Client: How does a binder cope with a site where greasy side chains lie among acidic ones? My target is a VapC family toxin from a type II toxin-antitoxin system of Pseudomonadota.

Target: MIVLDTHALLWWVNGDSQLSQSALETIEHELLADDGEILISAISAWEIALLVEKERLTLSMAIDDWLDTVEEIEGVRIVAVDAATAVESTRLPESSTKTRQIG

Starting nanobody, numbered sequentially like the target: QVQLQESGGGLVQPGGSLRLSCAASGRISSNADASWFRQAPGKEREFVAVARRFFSRPFYADSVQGRFTVSRDDAKNTVYLQMNSLKPEDTAVYYCAISNGFKRPSRPDYWGQGTQVTVSA

The predicted pose of the binder on its target:
Amino acid sequence: MIVLDTHALLWWVNGDSQLSQSALETIEHELLADDGEILISAISAWEIALLVEKERLTLSMAIDDWLDTVEEIEGVRIVAVDAATAVESTRLPESSTKTRQIG
Amino acid sequence: QVQLQESGGGLVQPGGSLRLSCAASGRISSNADASWFRQAPGKEREFVAVARRFFSRPFYADSVQGRFTVSRDDAKNTVYLQMNSLKPEDTAVYYCAISNGFKRPSRPDYWGQGTQVTVSA
Repeated sequence: MIVLDTHALLWWVNGDSQLSQSALETIEHELLADDGEILISAISAWEIALLVEKERLTLSMAIDDWLDTVEEIEGVRIVAVDAATAVESTRLPESSTKTRQIG
Repeated sequence: QVQLQESGGGLVQPGGSLRLSCAASGRISSNADASWFRQAPGKEREFVAVARRFFSRPFYADSVQGRFTVSRDDAKNTVYLQMNSLKPEDTAVYYCAISNGFKRPSRPDYWGQGTQVTVSA
């Protein structure tokens, strides 16, 4: 089970070469396992929708269709974060700026 | 029902190249992924490569990364595996597979009958 941050999710789904080969291998090896899971926070989905609304991000399809596509990928789950958890995450020390290399 | 037929296998010397083809017949989902697996004598079938239709980019097993290239020709309903710098360890029966929808690469819906690749001096 691995968790993708917003940039990793975008780059993976869109086939963007900014996703490192190591990160791609980590993701795809997880999906090759029958019980492998890719978790995505609903906050990441919200961040992508916001960037599209503000015209800071262009997708190959409408945001709702793009998110539906992500949810159709077997082994991928968008997990809800309740309002209290979401608010608490905004009060934590700044999130790591390191690209999340999974592995 | 989808039927898959591989071709292009054969005997090749180490360092050589082969191009496998997989012709598909029947109805295939517009979002189907195509993949290659192989099975060496006495071993389990293993993943080789996947050509995605609508998300991600092609992905390869570590043992073939940089030597093999998967591609698609949608007009011919055909998938290819270009195999370069072949090694004796690449000797196997190679299978083409189709996954409708966004299924895991390890669980395709349809399998071809296989084509033999033999790499030996």

Consultant: It has to cover the hydrophobic patches without stranding the carboxylates. Every structure and outcome here is computed rather than measured. Each design is compared with the parent sequence, the best one so far.

Client: Is P105R+S106E, in CDR3, a stronger binder than the starting sequence?

Consultant: No, it is predicted to be weaker. R105 gains a salt bridge to target E28 but loses proline's packing on L31. E106 gives up a hydrogen bond to the target's L32 backbone and sits near acidic D34, where repulsion may offset the new bridge.

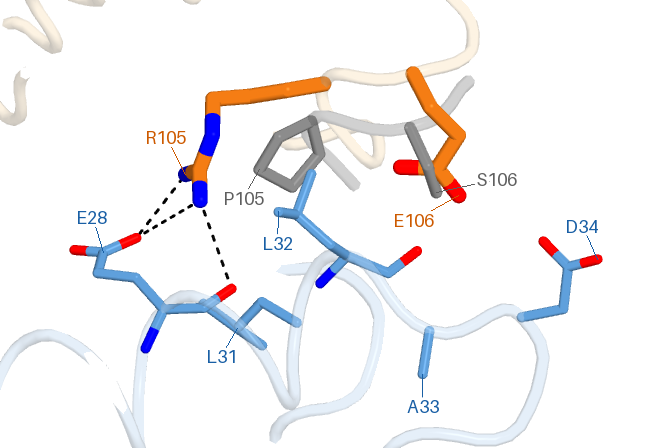
P105R+S106E near target E28, L32 and D34, with old side chains gray, new ones orange and target residues blue. Here and below, any dashes link polar atoms that lie close in one sampled model; the text goes by what most predictions agree on, which may be fewer bonds.

Client: How does F102M+R104N, also in CDR3, change binding?

Consultant: It boosts predicted binding and becomes the parent sequence. Methionine keeps phenylalanine's contacts with target T69, E72, I73 and E74. Position 104 shifts its hydrogen bonds from the backbone of target A33, D34 and G36 to that of L31, L32 and A33. Binder F54 also settles onto target V13, W66 and V70, though it does that in the weaker design too. Neither change can be credited alone.

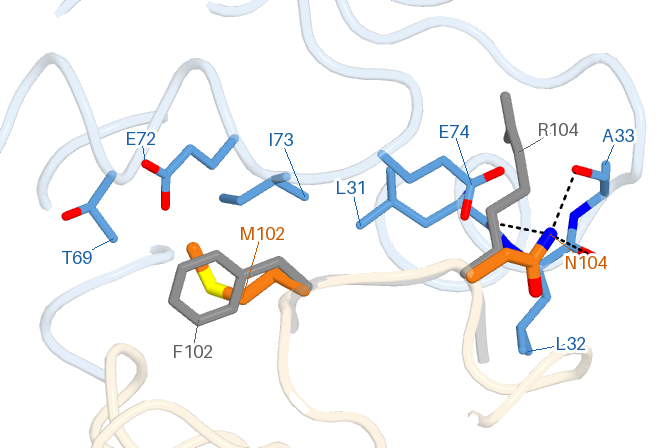
F102M+R104N beside target L31, L32, A33, T69 and I73.

Client: Is S56H, in CDR2, tolerated without loss of affinity?

Consultant: Yes, predicted affinity is about unchanged, so the parent sequence stays. Histidine loses serine's hydrogen bond to target N14 but keeps the backbone pairing with V13, which needs no particular side chain.

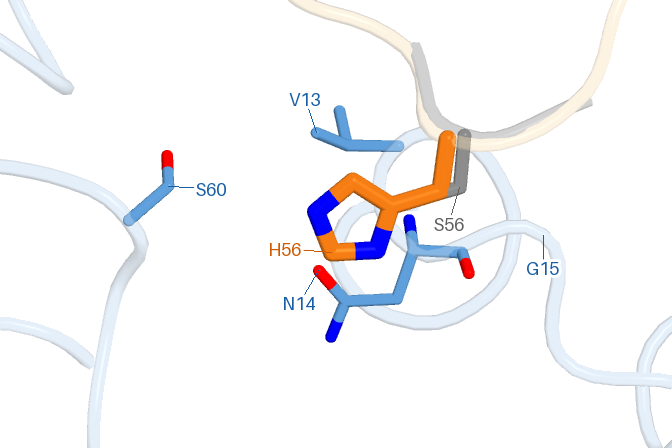
S56H beside target V13 and N14.

Client: Should N104W bind worse than the parent sequence?

Consultant: Yes, far worse in the prediction, with no reliable placement on the target. A bulky indole probably cannot reproduce the small amide's hydrogen bonds to the target backbone from L31 to A33.

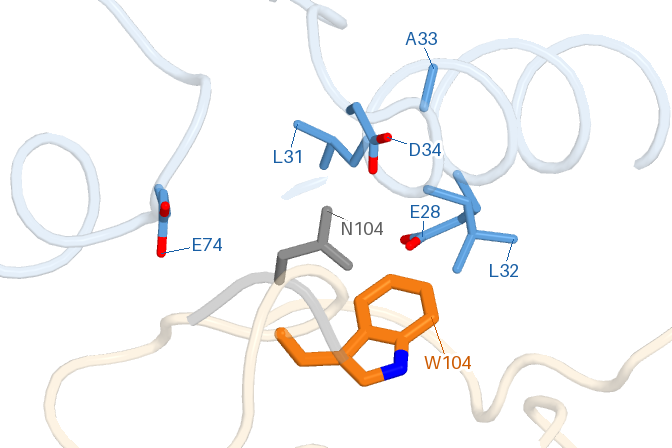
N104W near target L31, L32, A33 and E74.

Client: Is S106N+R107L deleterious?

Consultant: Yes, severely so in the model, which finds no convincing complex. Binder S106 only grazes target L32, whereas R107 forms salt bridges with D34 and E74. Leucine cannot pair with those acids, a likely cause, though the changes are not separated.

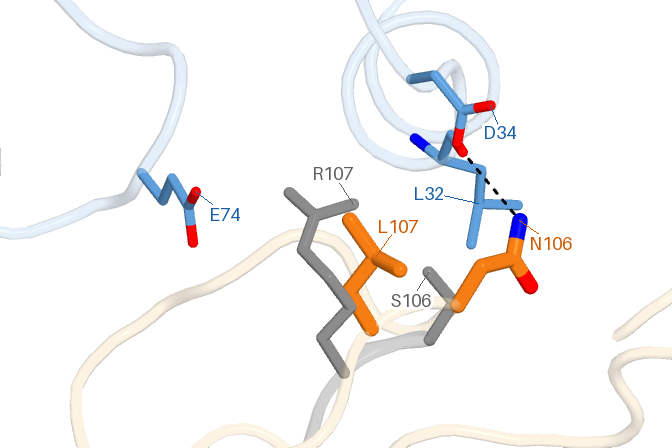
S106N+R107L near target L32, D34 and E74.

Client: Is F59Y+S106K worth pursuing?

Consultant: Not for binding, which is predicted to stay about level. In CDR2, tyrosine keeps a ring against target L24 and E28 but loses E25, while lysine rests on L32. The parent sequence stays.

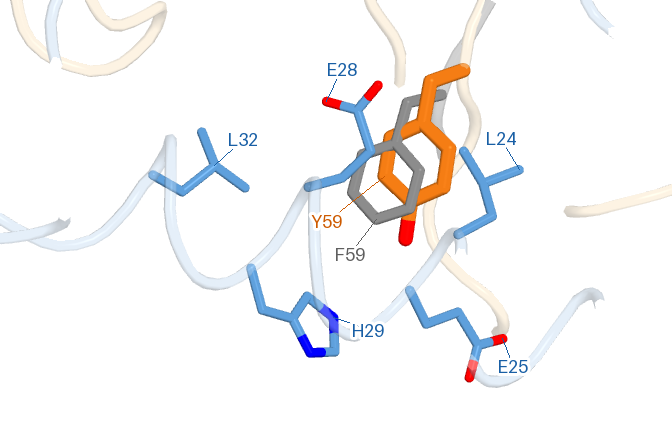
F59Y beside target L24, E25 and E28.

Client: Is F59I a stronger binder than the parent sequence?

Consultant: No, it is predicted to be much weaker. Of target L24, E25 and E28, isoleucine reaches only the last. Taken with the tyrosine design, this suggests that the helix face needs a broad ring.

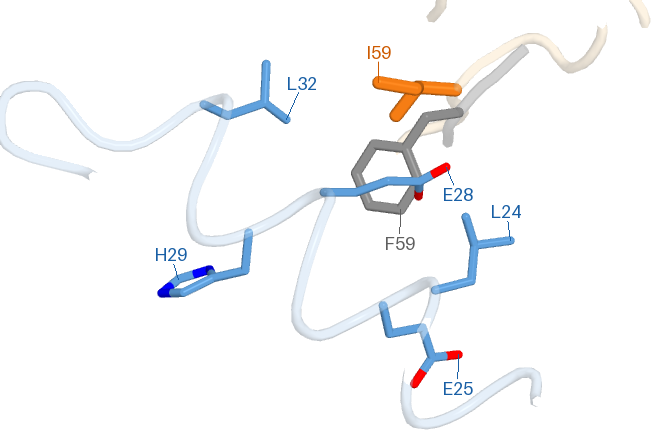
F59I facing target L24, E25 and E28.

Client: What does D33A, in CDR1, do to binding?

Consultant: It improves predicted binding and is carried forward. Neither side chain makes steady contact with the target, although binder S106 regains its hydrogen bond to the L32 backbone. Removing a negative charge near an acidic surface may help, but direct contacts do not explain the gain.

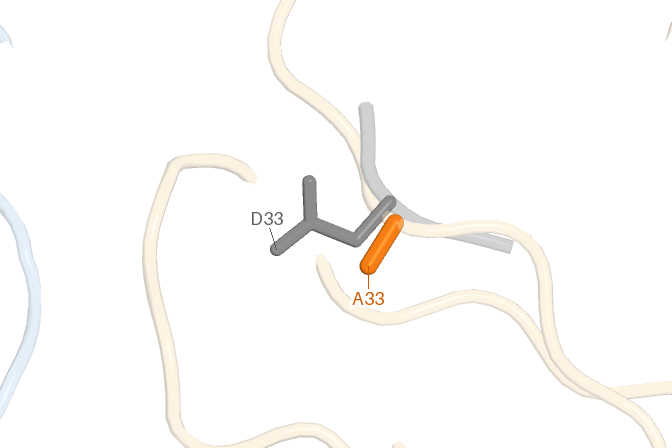
D33A, with no target residue close enough to draw.

Client: Is R52G, in CDR2, tolerated?

Consultant: No, predicted affinity falls sharply, and the binder's position becomes uncertain. Glycine removes the salt bridge to target E28 and may also loosen the loop.

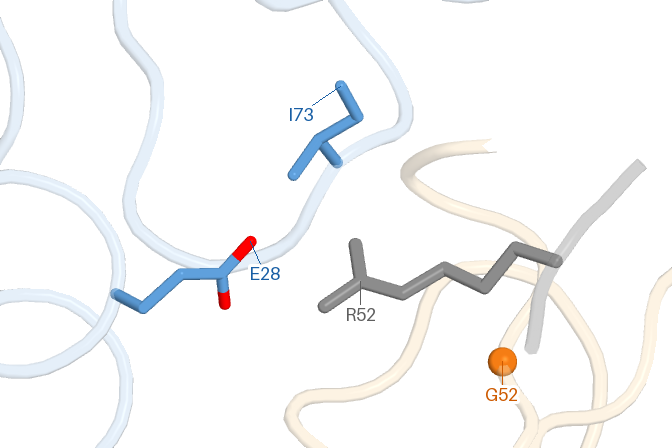
R52G near target E28 and I73.

Client: In deciding what to keep, should I expect F55I to bind worse?

Consultant: No, it is predicted to bind about as well, so the parent sequence stays. This CDR2 side chain loses target V13 but still covers W12 and I73. An aliphatic group apparently suffices here.

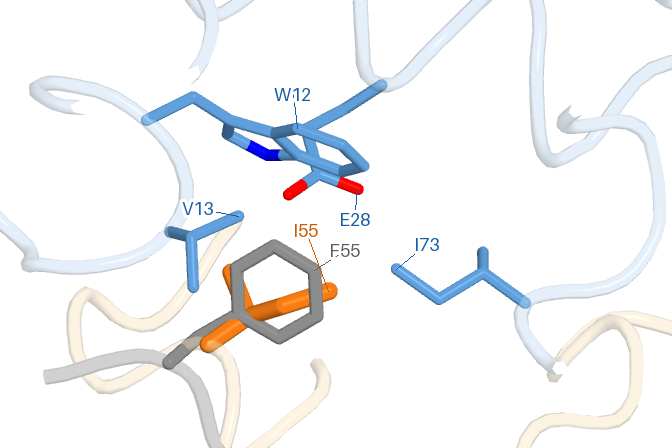
F55I beside target W12, V13 and I73.

Client: Is R57W+P105S harmful to binding?

Consultant: Yes, the predicted loss is large, and no dependable pose emerges. In the parent sequence, R57 in CDR2 hydrogen-bonds to the target's G15 backbone, and P105 lies against L32. Tryptophan's bulk or the loss of proline's rigidity could be responsible.

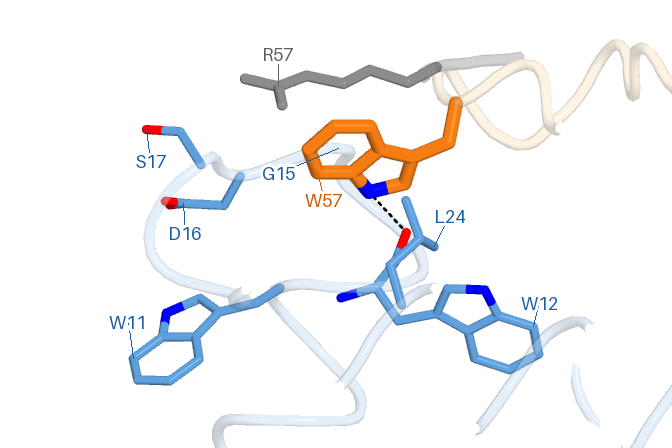
R57W near target W12, G15 and D16.

Client: Is F54W, in CDR2, worth pursuing?

Consultant: No, its modelled binding is far worse. Phenylalanine nestles among target V13, M61, W66, T69, V70 and I73, while tryptophan touches only M61. Binder S56 also loses its backbone pairing with V13. The larger ring seems not to fit, displacing the loop.

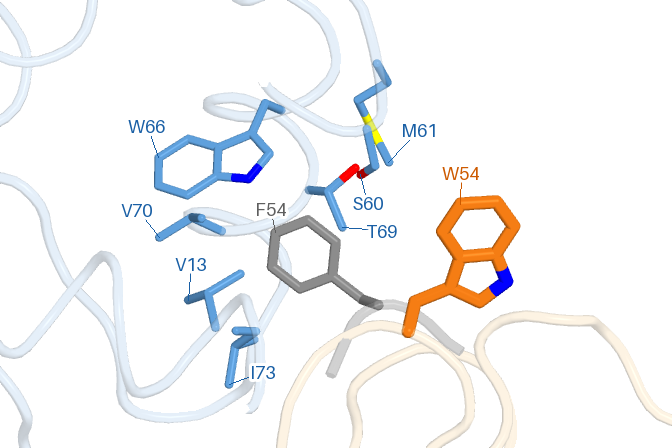
F54W near target V13, M61, W66, V70 and I73.

Client: Does R52Q bind more strongly than the parent sequence?

Consultant: No, it is predicted to be far weaker, with no trustworthy pose. Glutamine is polar and fairly long but cannot form the salt bridge with target E28. Together with glycine, it points to a need for arginine's charge and reach.

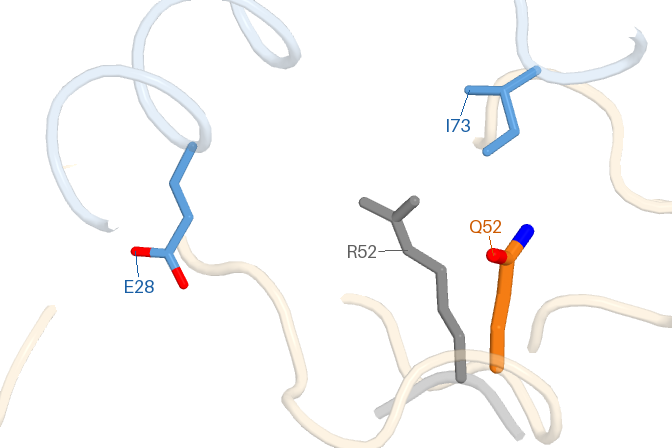
R52Q near target E28 and I73.

Client: How does S56N+M102F affect binding?

Consultant: It erodes predicted binding heavily. Yet asparagine keeps serine's contacts with target V13 and N14, and phenylalanine keeps methionine's with T69, E72, I73 and E74. The contacts leave the loss unexplained, and neither change is isolated.

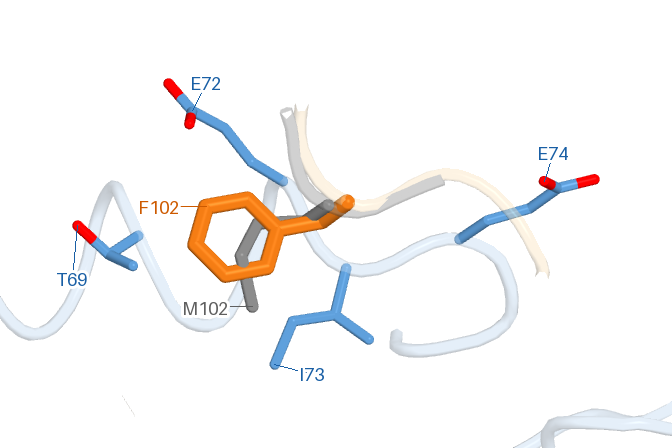
M102F beside target T69, E72, I73 and E74.

Client: Is R57K tolerated?

Consultant: Yes, and predicted affinity even improves, making this the parent sequence. Lysine keeps the positive charge, the packing on target G15 and the hydrogen bond to its backbone. Its slimmer tip may suit that loop, but the contacts show no difference.

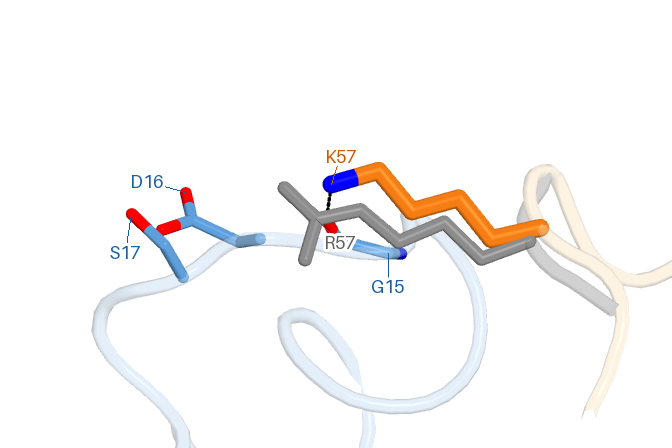
R57K near target G15, D16 and S17.

Client: Should N104Y+P105L bind worse?

Consultant: Yes, much worse by prediction. Leucine still lies on target L32, but tyrosine merely brushes L31 and loses asparagine's hydrogen bonds. The binder shifts, and M102 comes off target T69 and E72. This echoes tryptophan at 104, though leucine may contribute.

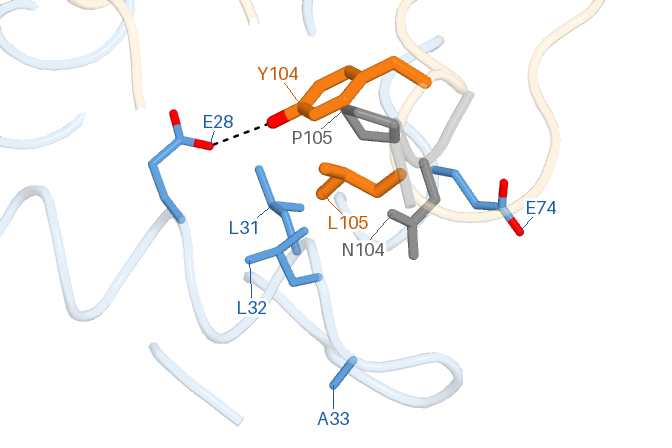
N104Y+P105L near target L31, L32, A33 and E74.

Client: Which design is best overall?

Consultant: D33A+R57K+F102M+R104N, which is predicted to bind far better than the start, with a confidently modelled interface.

Final sequence: QVQLQESGGGLVQPGGSLRLSCAASGRISSNAAASWFRQAPGKEREFVAVARRFFSKPFYADSVQGRFTVSRDDAKNTVYLQMNSLKPEDTAVYYCAISNGMKNPSRPDYWGQGTQVTVSA

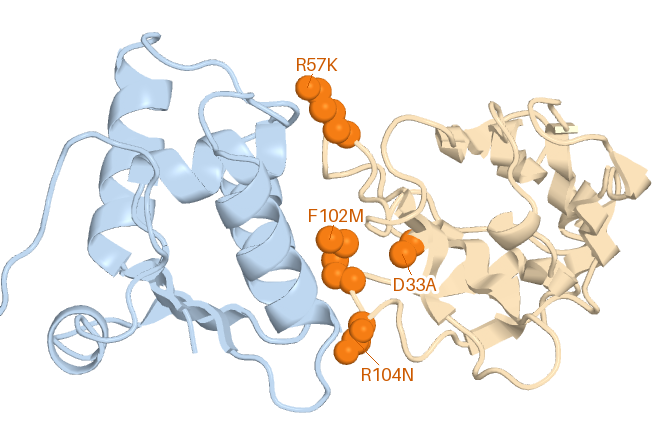
The final complex, target pale blue and binder pale orange, with side chains that differ from the start as orange spheres.

Client: So what does this target want from a binder?

Consultant: The predictions favor hydrophobic packing flanked by positive charges. In CDR2, that means F54 in the patch around target W66, a hydrophobic residue at 55, an aromatic ring at 59 and R52 paired with target E28. Lysine is preferred at 57.

In CDR3, they favor M102 together with N104, whose compact amide bonds to the target backbone. Keep P105 against target L32 and R107 between D34 and E74, although neither is changed alone. Binder position 33 fares better as alanine than as aspartate, and there is some freedom at 56 and 106.

Avoid tryptophan at 54, isoleucine at 59, large aromatics at 104 and loss of the charge at 52, and be wary of placing an acid near target D34.